Fitting a minibinder to a type-4 uracil-DNA glycosylase

A protein surface that mixes oily side chains with long, charged ones poses a double problem. A partner gains by covering the oily parts, but any charge it strips of water along the way needs something in return. The surface in this case belongs to a type-4 uracil-DNA glycosylase from Pseudomonadota, an enzyme that removes uracil from DNA, and the partner is a 64-residue minibinder. All structures and outcomes here are predicted by a model, and none has been checked by experiment.

The target sequence is MENEVRACAKCALAATRTQTVFGVGDRSARWMFVGEAPGADEDRQGEPFVGRAGQLLNSMIFAIGLKREEVYIANVIKCRPPGNRDPQPEEVEQCEPYLIRQIELIRPRLIVALGRHAAHSLLKTELPLAKLRGGRHSYHDTPLIVTYHPAYLLRSPGEKRKVWEDLRLARSVLEAP

The binder starts as RIKIGSILKDTIFFKGKLYNAIAEKISEYIVEVTLNGEVFETELLDEEETLRDSILATLFEELN

Predicted structure:
């Protein structure tokens, strides 16, 4: 699978990326964190969430008592959109089957959707993030909780308390019988 | 379920630095967390939240 993603040319993003960003972490992880798309740092390094937002994600993972290497981290799409624009629906449609396959192989107990765009792509909804947070969702039979994207928290640190609330909910869902 | 006055002391490695953490429940829903001498307050979300959770929440919220 990873070699297939590395060579993928199914959408126009293949022409503008430096490399694909497959995912990283424990392939048997119970927690899976899903963002929308690689940024500039991720595109250069080939690993998701390695910039400033990625450092904050590491702090979120630590807050639930885990290390980055004990979870799995991925994005809905594997290629950086030019200029960090939002992914187009066509790009998501072509790329999302890779994410579904990763979930089937890893079999996480819980998915945490990071930010509005990831939540919209996974839940196929246009509801605002405020309406999605606090809910118990599902994505291909895996429980899913929505929270803010770490990049938003860099600009709005007062919202970190809400992320703590979401992570506590996620932990309770993961630990439910 | 944590009694007021309960204390947890821990040493936590976070973002390349060691923190001597002290968490004390000082009211029905407030925990005072001290990290290397600097004092913070955090609010318990529910009865299931532990003093360790309060330390972790404080590290996340204040030291990023």
């Amino acid at each position: 699978m990873e070699n297939e993603v590395r060579a993928c040319a199914k959408c126009a993003l293949a022409a503008t990326r430096t490399q694909t960003v497959f995912g990283v972490g424990d392939r048997s992880a119970r927690w899976m964190f899903v963002g929308e798309a690689p940024g500039a740092d991720e595109d250069r390094q080939g690993e998701p969430f390695v910039g400033r937002a990625g450092q904050l994600l590491n702090s979120m993972i630590f807050a639930i008592g885990l290390k980055r290497e004990e979870v799995y981290i991925a994005n809905v799409i594997k290629c950086r959109p030019p200029g960090n624009r939002d992914p187009q629906p066509e790009e998501v449609e072509q790329c999302e089957p890779y994410l579904i396959r990763q979930i089937e192989l890893i079999r996480p107990r819980l998915i945490v959707a990071l930010g509005r765009h990831a939540a919209h792509s996974l839940l196929k909804t246009e509801l605002p993030l405020a309406k999605l947070r606090g809910g118990r969702h599902s994505y291909h039979d895996t429980p899913l909780i929505v929270t803010y994207h770490p990049a938003y928290l860099l600009r709005s640190p007062g919202e970190k308390r809400k992320v703590w609330e979401d992570l506590r909910l996620a932990r309770s869902v993961l630990e439910a019988p | 379920r944590i009694k007021i006055g309960s204390i947890l002391k821990d040493t936590i490695f976070f973002k390349g630095k060691l923190y001597n953490a002290i968490a004390e429940k000082i009211s029905e829903y407030i925990v005072e967390v001290t990290l290397n001498g600097e004092v913070f307050e955090t609010e318990l979300l529910d009865e299931e939240e532990t003093l360790r959770d309060s330390i972790l929440a404080t590290l996340f919220e204040e030291l990023n």

Each mutant carries one or more swaps in the binder and is compared with the parent, meaning the best design up to that point. The starting design has no reliably predicted position on the target, so its residues have no contacts that can be trusted.

The first mutant, E61→K, reverses a charge in the binder's helix, where the glutamate has no known partner. Computed binding goes down. The lysine version finds no dependable position either, so contacts cannot explain the loss, and the starting design remains the parent.

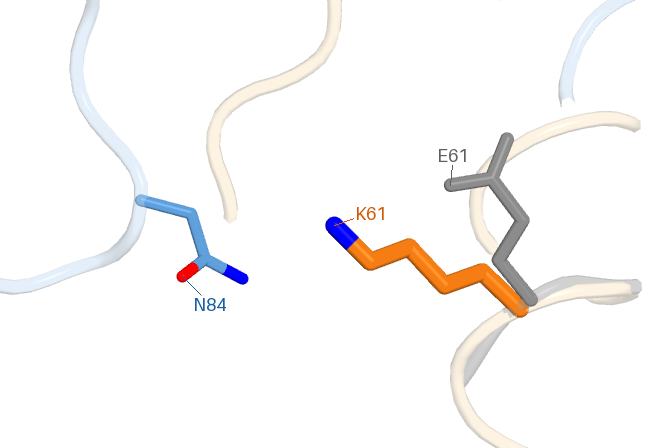
E61→K near target N84, with the old binder laid onto the new pose; in the close-ups the old side chain is gray, the new one orange and target residues blue. Throughout, dashed lines are the polar contacts of just the one model drawn; the text follows the consensus of the predictions, so the two can differ.

E43→T/L45→M/F60→Y alters the binder's fourth strand, the following loop and the helix, all at residues without established contacts. This mutant is a poorer predicted binder. Its placement stays uncertain, and the loss cannot be assigned to any one of the three swaps.

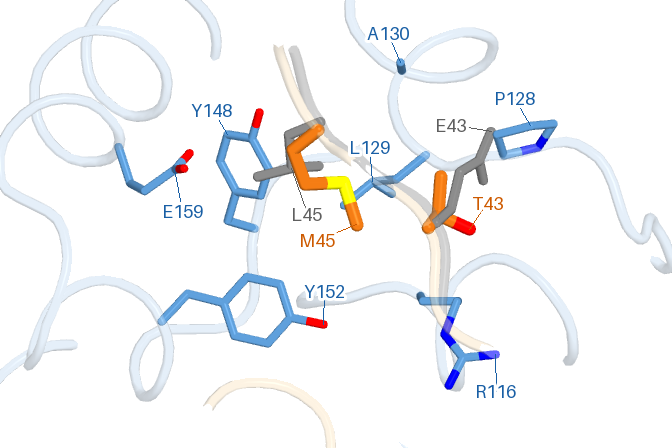
L45→M and E43→T, with the old binder laid onto the new pose, among target residues including R116, L129, Y148 and Y152.

F60→H changes one of those helix-and-strand positions alone, exchanging a nonpolar ring of unknown role for a smaller, polar one. Computed binding falls. The model still cannot settle the binder on the target, which leaves no structural explanation, and the phenylalanine stays.

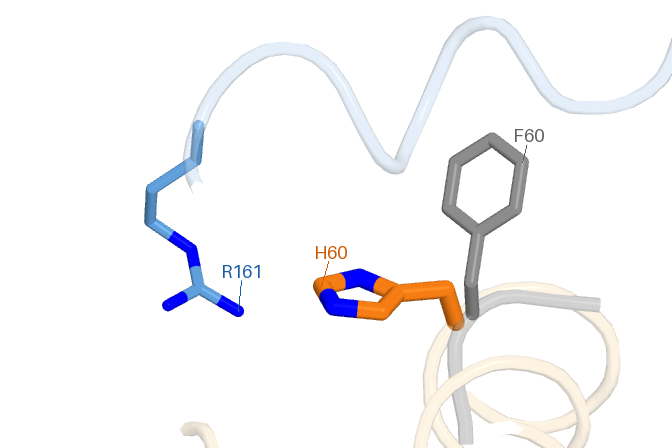
F60→H beside target R161, with the old binder laid onto the new pose.

In E43→Q/L45→R/E61→D, a strand acid becomes neutral, a loop leucine becomes positive and a helix acid is shortened. None of the old residues has an assigned partner. The result is a poorer predicted binder, again without a trustworthy arrangement to interpret, and it is set aside.

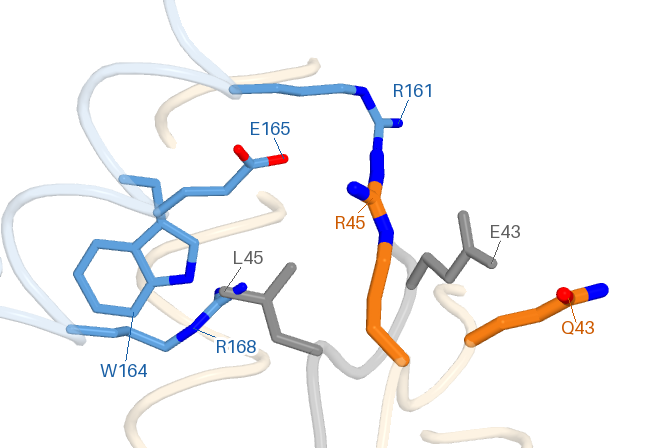
L45→R and E43→Q with target R161, W164, E165 and R168.

F13→L/L44→V/E49→D trims three binder side chains, one in the first strand and two in the loop before the helix, while preserving their chemical character. Their original contacts are likewise unknown. Computed binding goes down, and with the complex still ill defined the cause remains open.

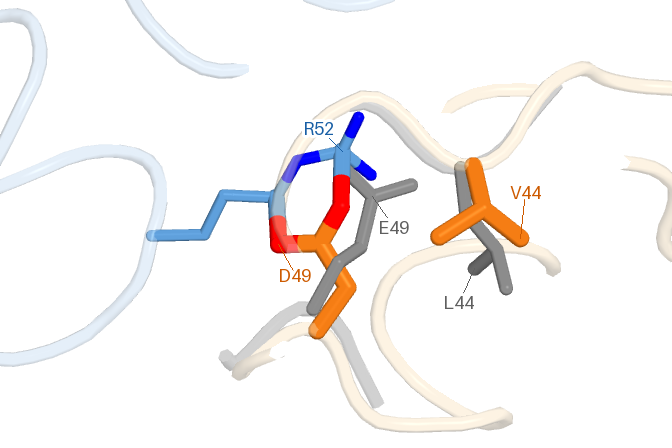
E49→D and L44→V with target R52, the old binder laid onto the new pose.

F14→Q replaces an aromatic ring in the binder's first strand, also without a known contact, with a polar amide. Computed binding goes up sharply, and this mutant becomes the parent. The binder now takes a well-defined position against helices of the target, with its Q14 resting on target F62. That contact alone hardly explains so large a gain. The swap may instead favor one way of docking over its competitors, allowing residues that were present all along to engage.

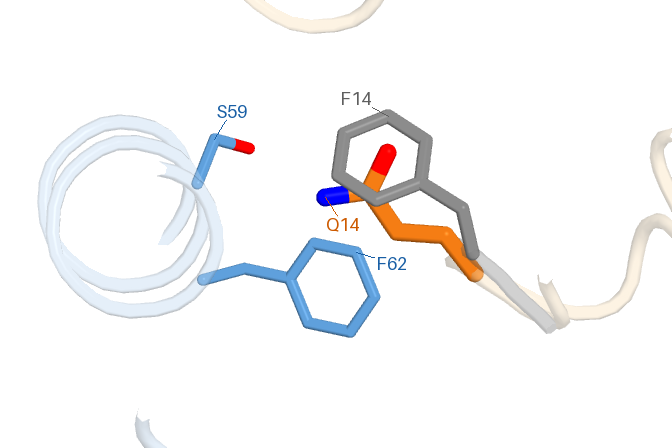
F14→Q with target S59 and F62.

Q14→Y/L59→F/E61→M revisits that strand position and changes two in the helix. In the parent, binder Q14 and L59 both lie against target F62, while binder E61 lies along target K160 and R161 and forms a salt bridge with the arginine. The mutant is a better predicted binder, and all three swaps are carried forward.

Binder Y14 keeps the contact with F62 and adds a hydrogen bond to target S59, and binder F59 also meets F62. Binder M61 gives up the salt bridge and sits against target R161 and W164, while binder N64 loses its contact with S59 and its backbone hydrogen bond to K160. Better nonpolar packing plausibly outweighs these losses, although no swap can be credited individually. Since tyrosine is accepted at position 14, an aromatic ring as such was probably not the starting design's difficulty.

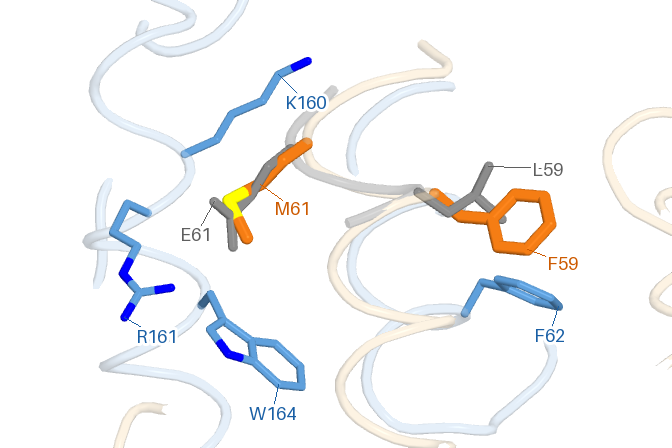
E61→M and L59→F with target F62, K160, R161 and W164.

D53→T puts a neutral, branched side chain in the binder's helix, where the aspartate touches target W164 and forms a salt bridge with target R171. Computed binding drops steeply, and the binder no longer holds a definite position. Loss of the charge pair is a likely cause, though threonine's low preference for helices could contribute. The parent is unchanged.

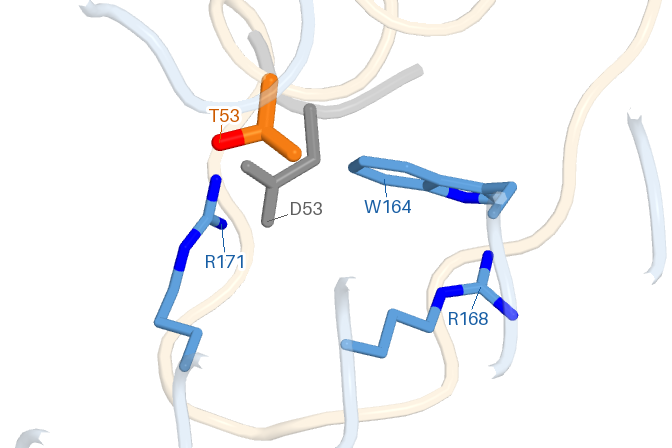
D53→T with target W164, R168 and R171.

E48→T acts in the binder's loop, on a glutamate that only grazes target R168. This mutant is a poorer predicted binder, even though the threonine makes a hydrogen bond to R168. An acid near a cluster of arginines can attract them without close contact, and the new bond may not repay the lost charge. The glutamate is retained.

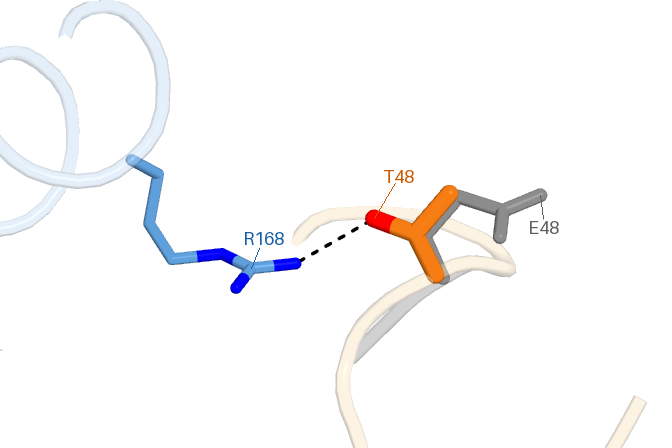
E48→T with target R168.

F60→L reduces a binder helix residue whose ring nestles among target S59, M60, A63, K160 and V163. Computed binding goes down by a large margin. The leucine still reaches S59, M60 and A63 and now touches W164, but it loses K160 and V163, and the backbone hydrogen bond between binder E43 and target R161 disappears. The pocket seems to need the length and flat, nonpolar face of phenylalanine, which stays in place. The earlier losses with histidine and tyrosine are compatible with this, although both came before a defined complex and the tyrosine came with other swaps.

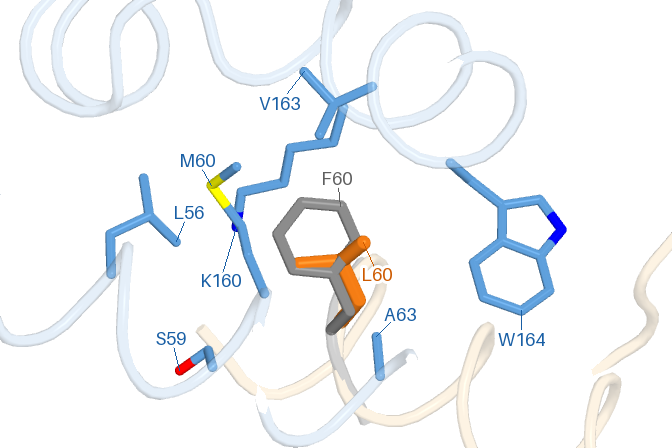
F60→L with target L56, S59, M60, A63, K160, V163 and W164.

D53→A returns to the binder aspartate that touches target W164 and pairs with target R171, this time leaving only a methyl group. The mutant is a much poorer predicted binder, and its placement becomes unreliable. Alanine suits a helix well, so poor helix formation cannot account for both swaps at this position. What they share is the missing carboxylate, which points to the salt bridge as an anchor.

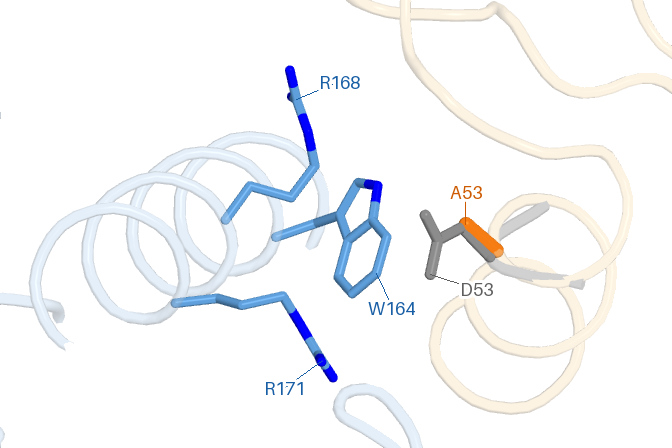
D53→A with target W164, R168 and R171.

I12→Y changes a residue in the binder's first strand that leans on target F62. Computed binding goes up, and the mutant takes over as parent. The tyrosine has the same partner as the isoleucine, so the gain probably comes from a better fit, with a broad ring covering F62 more fully. Binder Y12, Y14 and F59 now gather around this target side chain.

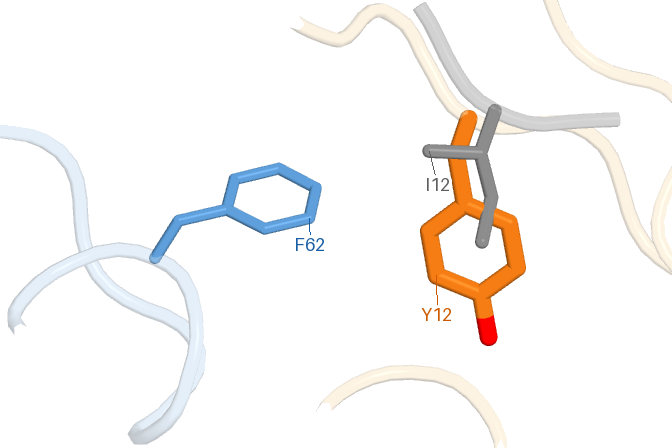
I12→Y with target F62.

M61→W enlarges a binder helix residue that, in this parent, lies against target K160, R161 and W164. Computed binding falls a long way, and the model loses its certainty about where the binder sits. A flexible methionine can adapt to the space between those side chains, whereas a rigid indole may not fit. Methionine is kept, with the lesson that added aromatic bulk helps only where there is room.

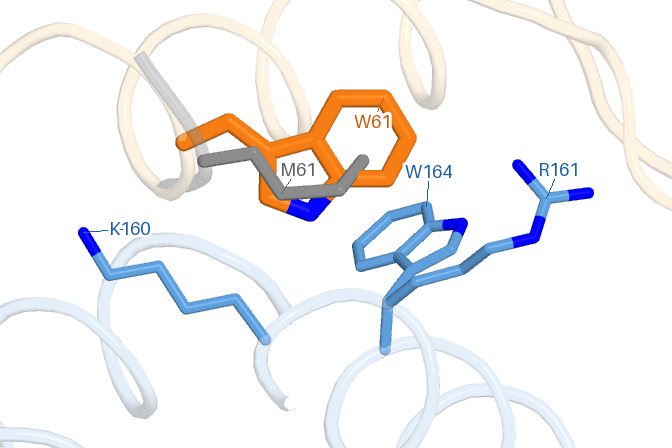
M61→W with target K160, R161 and W164.

T42→H lies in the binder's fourth strand, where the threonine makes only glancing contact with target R161. The mutant is a better predicted binder and becomes the parent. The histidine itself merely brushes R161 and W164, but binder F60 gains contacts with target L56 and L153. The benefit may therefore be indirect, through a small shift that seats the phenylalanine more deeply.

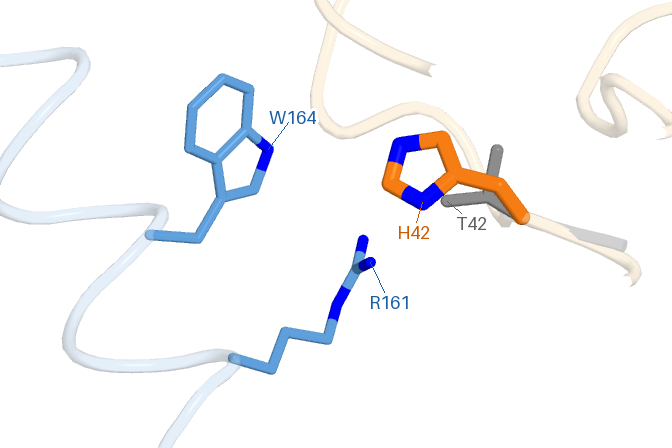
T42→H with target R161 and W164.

D46→R reverses the charge of a binder loop residue that forms a salt bridge with target R168. Computed binding goes down. The arginine only skims target R168, L169 and S172, and binder E49 loses its hydrogen bond to W164 along with its packing against W164 and R168. Binder H42 moves closer to W164 and binder D53 picks up a salt bridge with R168, but these gains do not compensate. Repulsion between the two arginines probably disturbs the loop, and the aspartate stays.

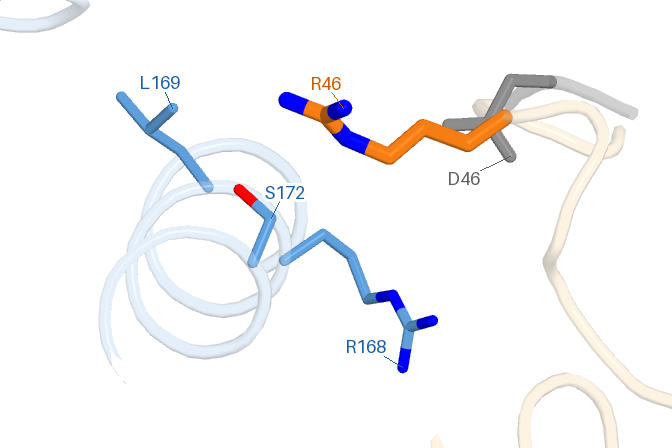
D46→R with target R168, L169 and S172.

H42→V places a small, branched, nonpolar residue where the binder's histidine lightly touches target R161 and W164. This mutant is a poorer predicted binder. The valine makes no lasting contact with the target, and binder F60 loses target L56 and L153. Valine resembles the original threonine in shape, and with either one these deeper contacts are absent, which supports the idea that histidine helps to seat the ring.

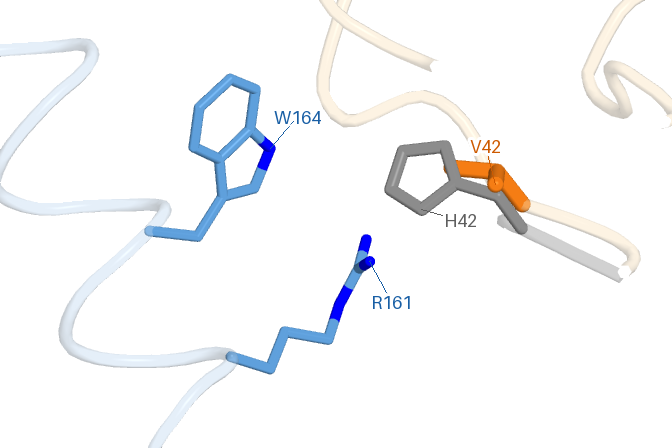
H42→V with target R161 and W164.

The best design overall is thus the parent established by T42→H. It differs from the start by I12→Y/F14→Y/T42→H/L59→F/E61→M, is a far better predicted binder, and has a confidently modelled interface.

Its sequence is RIKIGSILKDTYFYKGKLYNAIAEKISEYIVEVTLNGEVFEHELLDEEETLRDSILATFFMELN

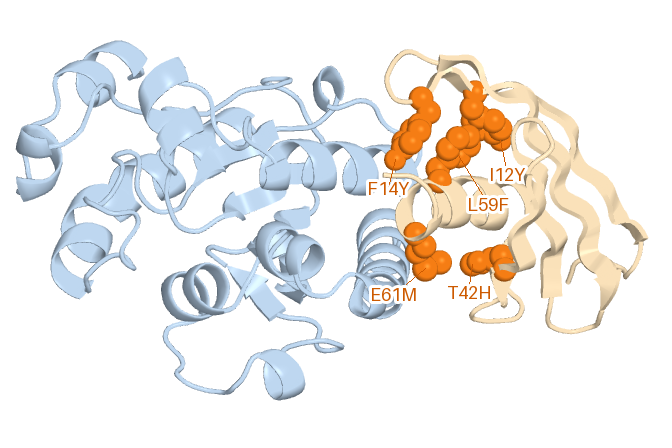
The final complex, with the target pale blue, the binder pale orange and the side chains that differ from the start shown as orange spheres.

For this target, the predictions favor a nonpolar center with acids along one edge. At the center is binder F60, whose ring fills the pocket formed by target L56, S59, M60, A63, L153, K160 and V163, and whose backbone hydrogen-bonds to K160. Beside it, target F62 is best covered by binder Y12, Y14, L56 and F59, with Y14 also bonding to target S59. A flexible methionine suits binder position 61, and histidine is preferred to threonine or valine at position 42.

On the other side, binder L45 and A57 lie against target W164, and the backbone of binder E43 bonds to target R161. The target's arginines call for carboxylates: binder D53 for R171, and binder D46 and E49 for R168, with E48 nearby. The predictions argue against neutralizing position 53 or 48, placing a positive charge at 46, shrinking the ring at 60 or crowding 61 with tryptophan.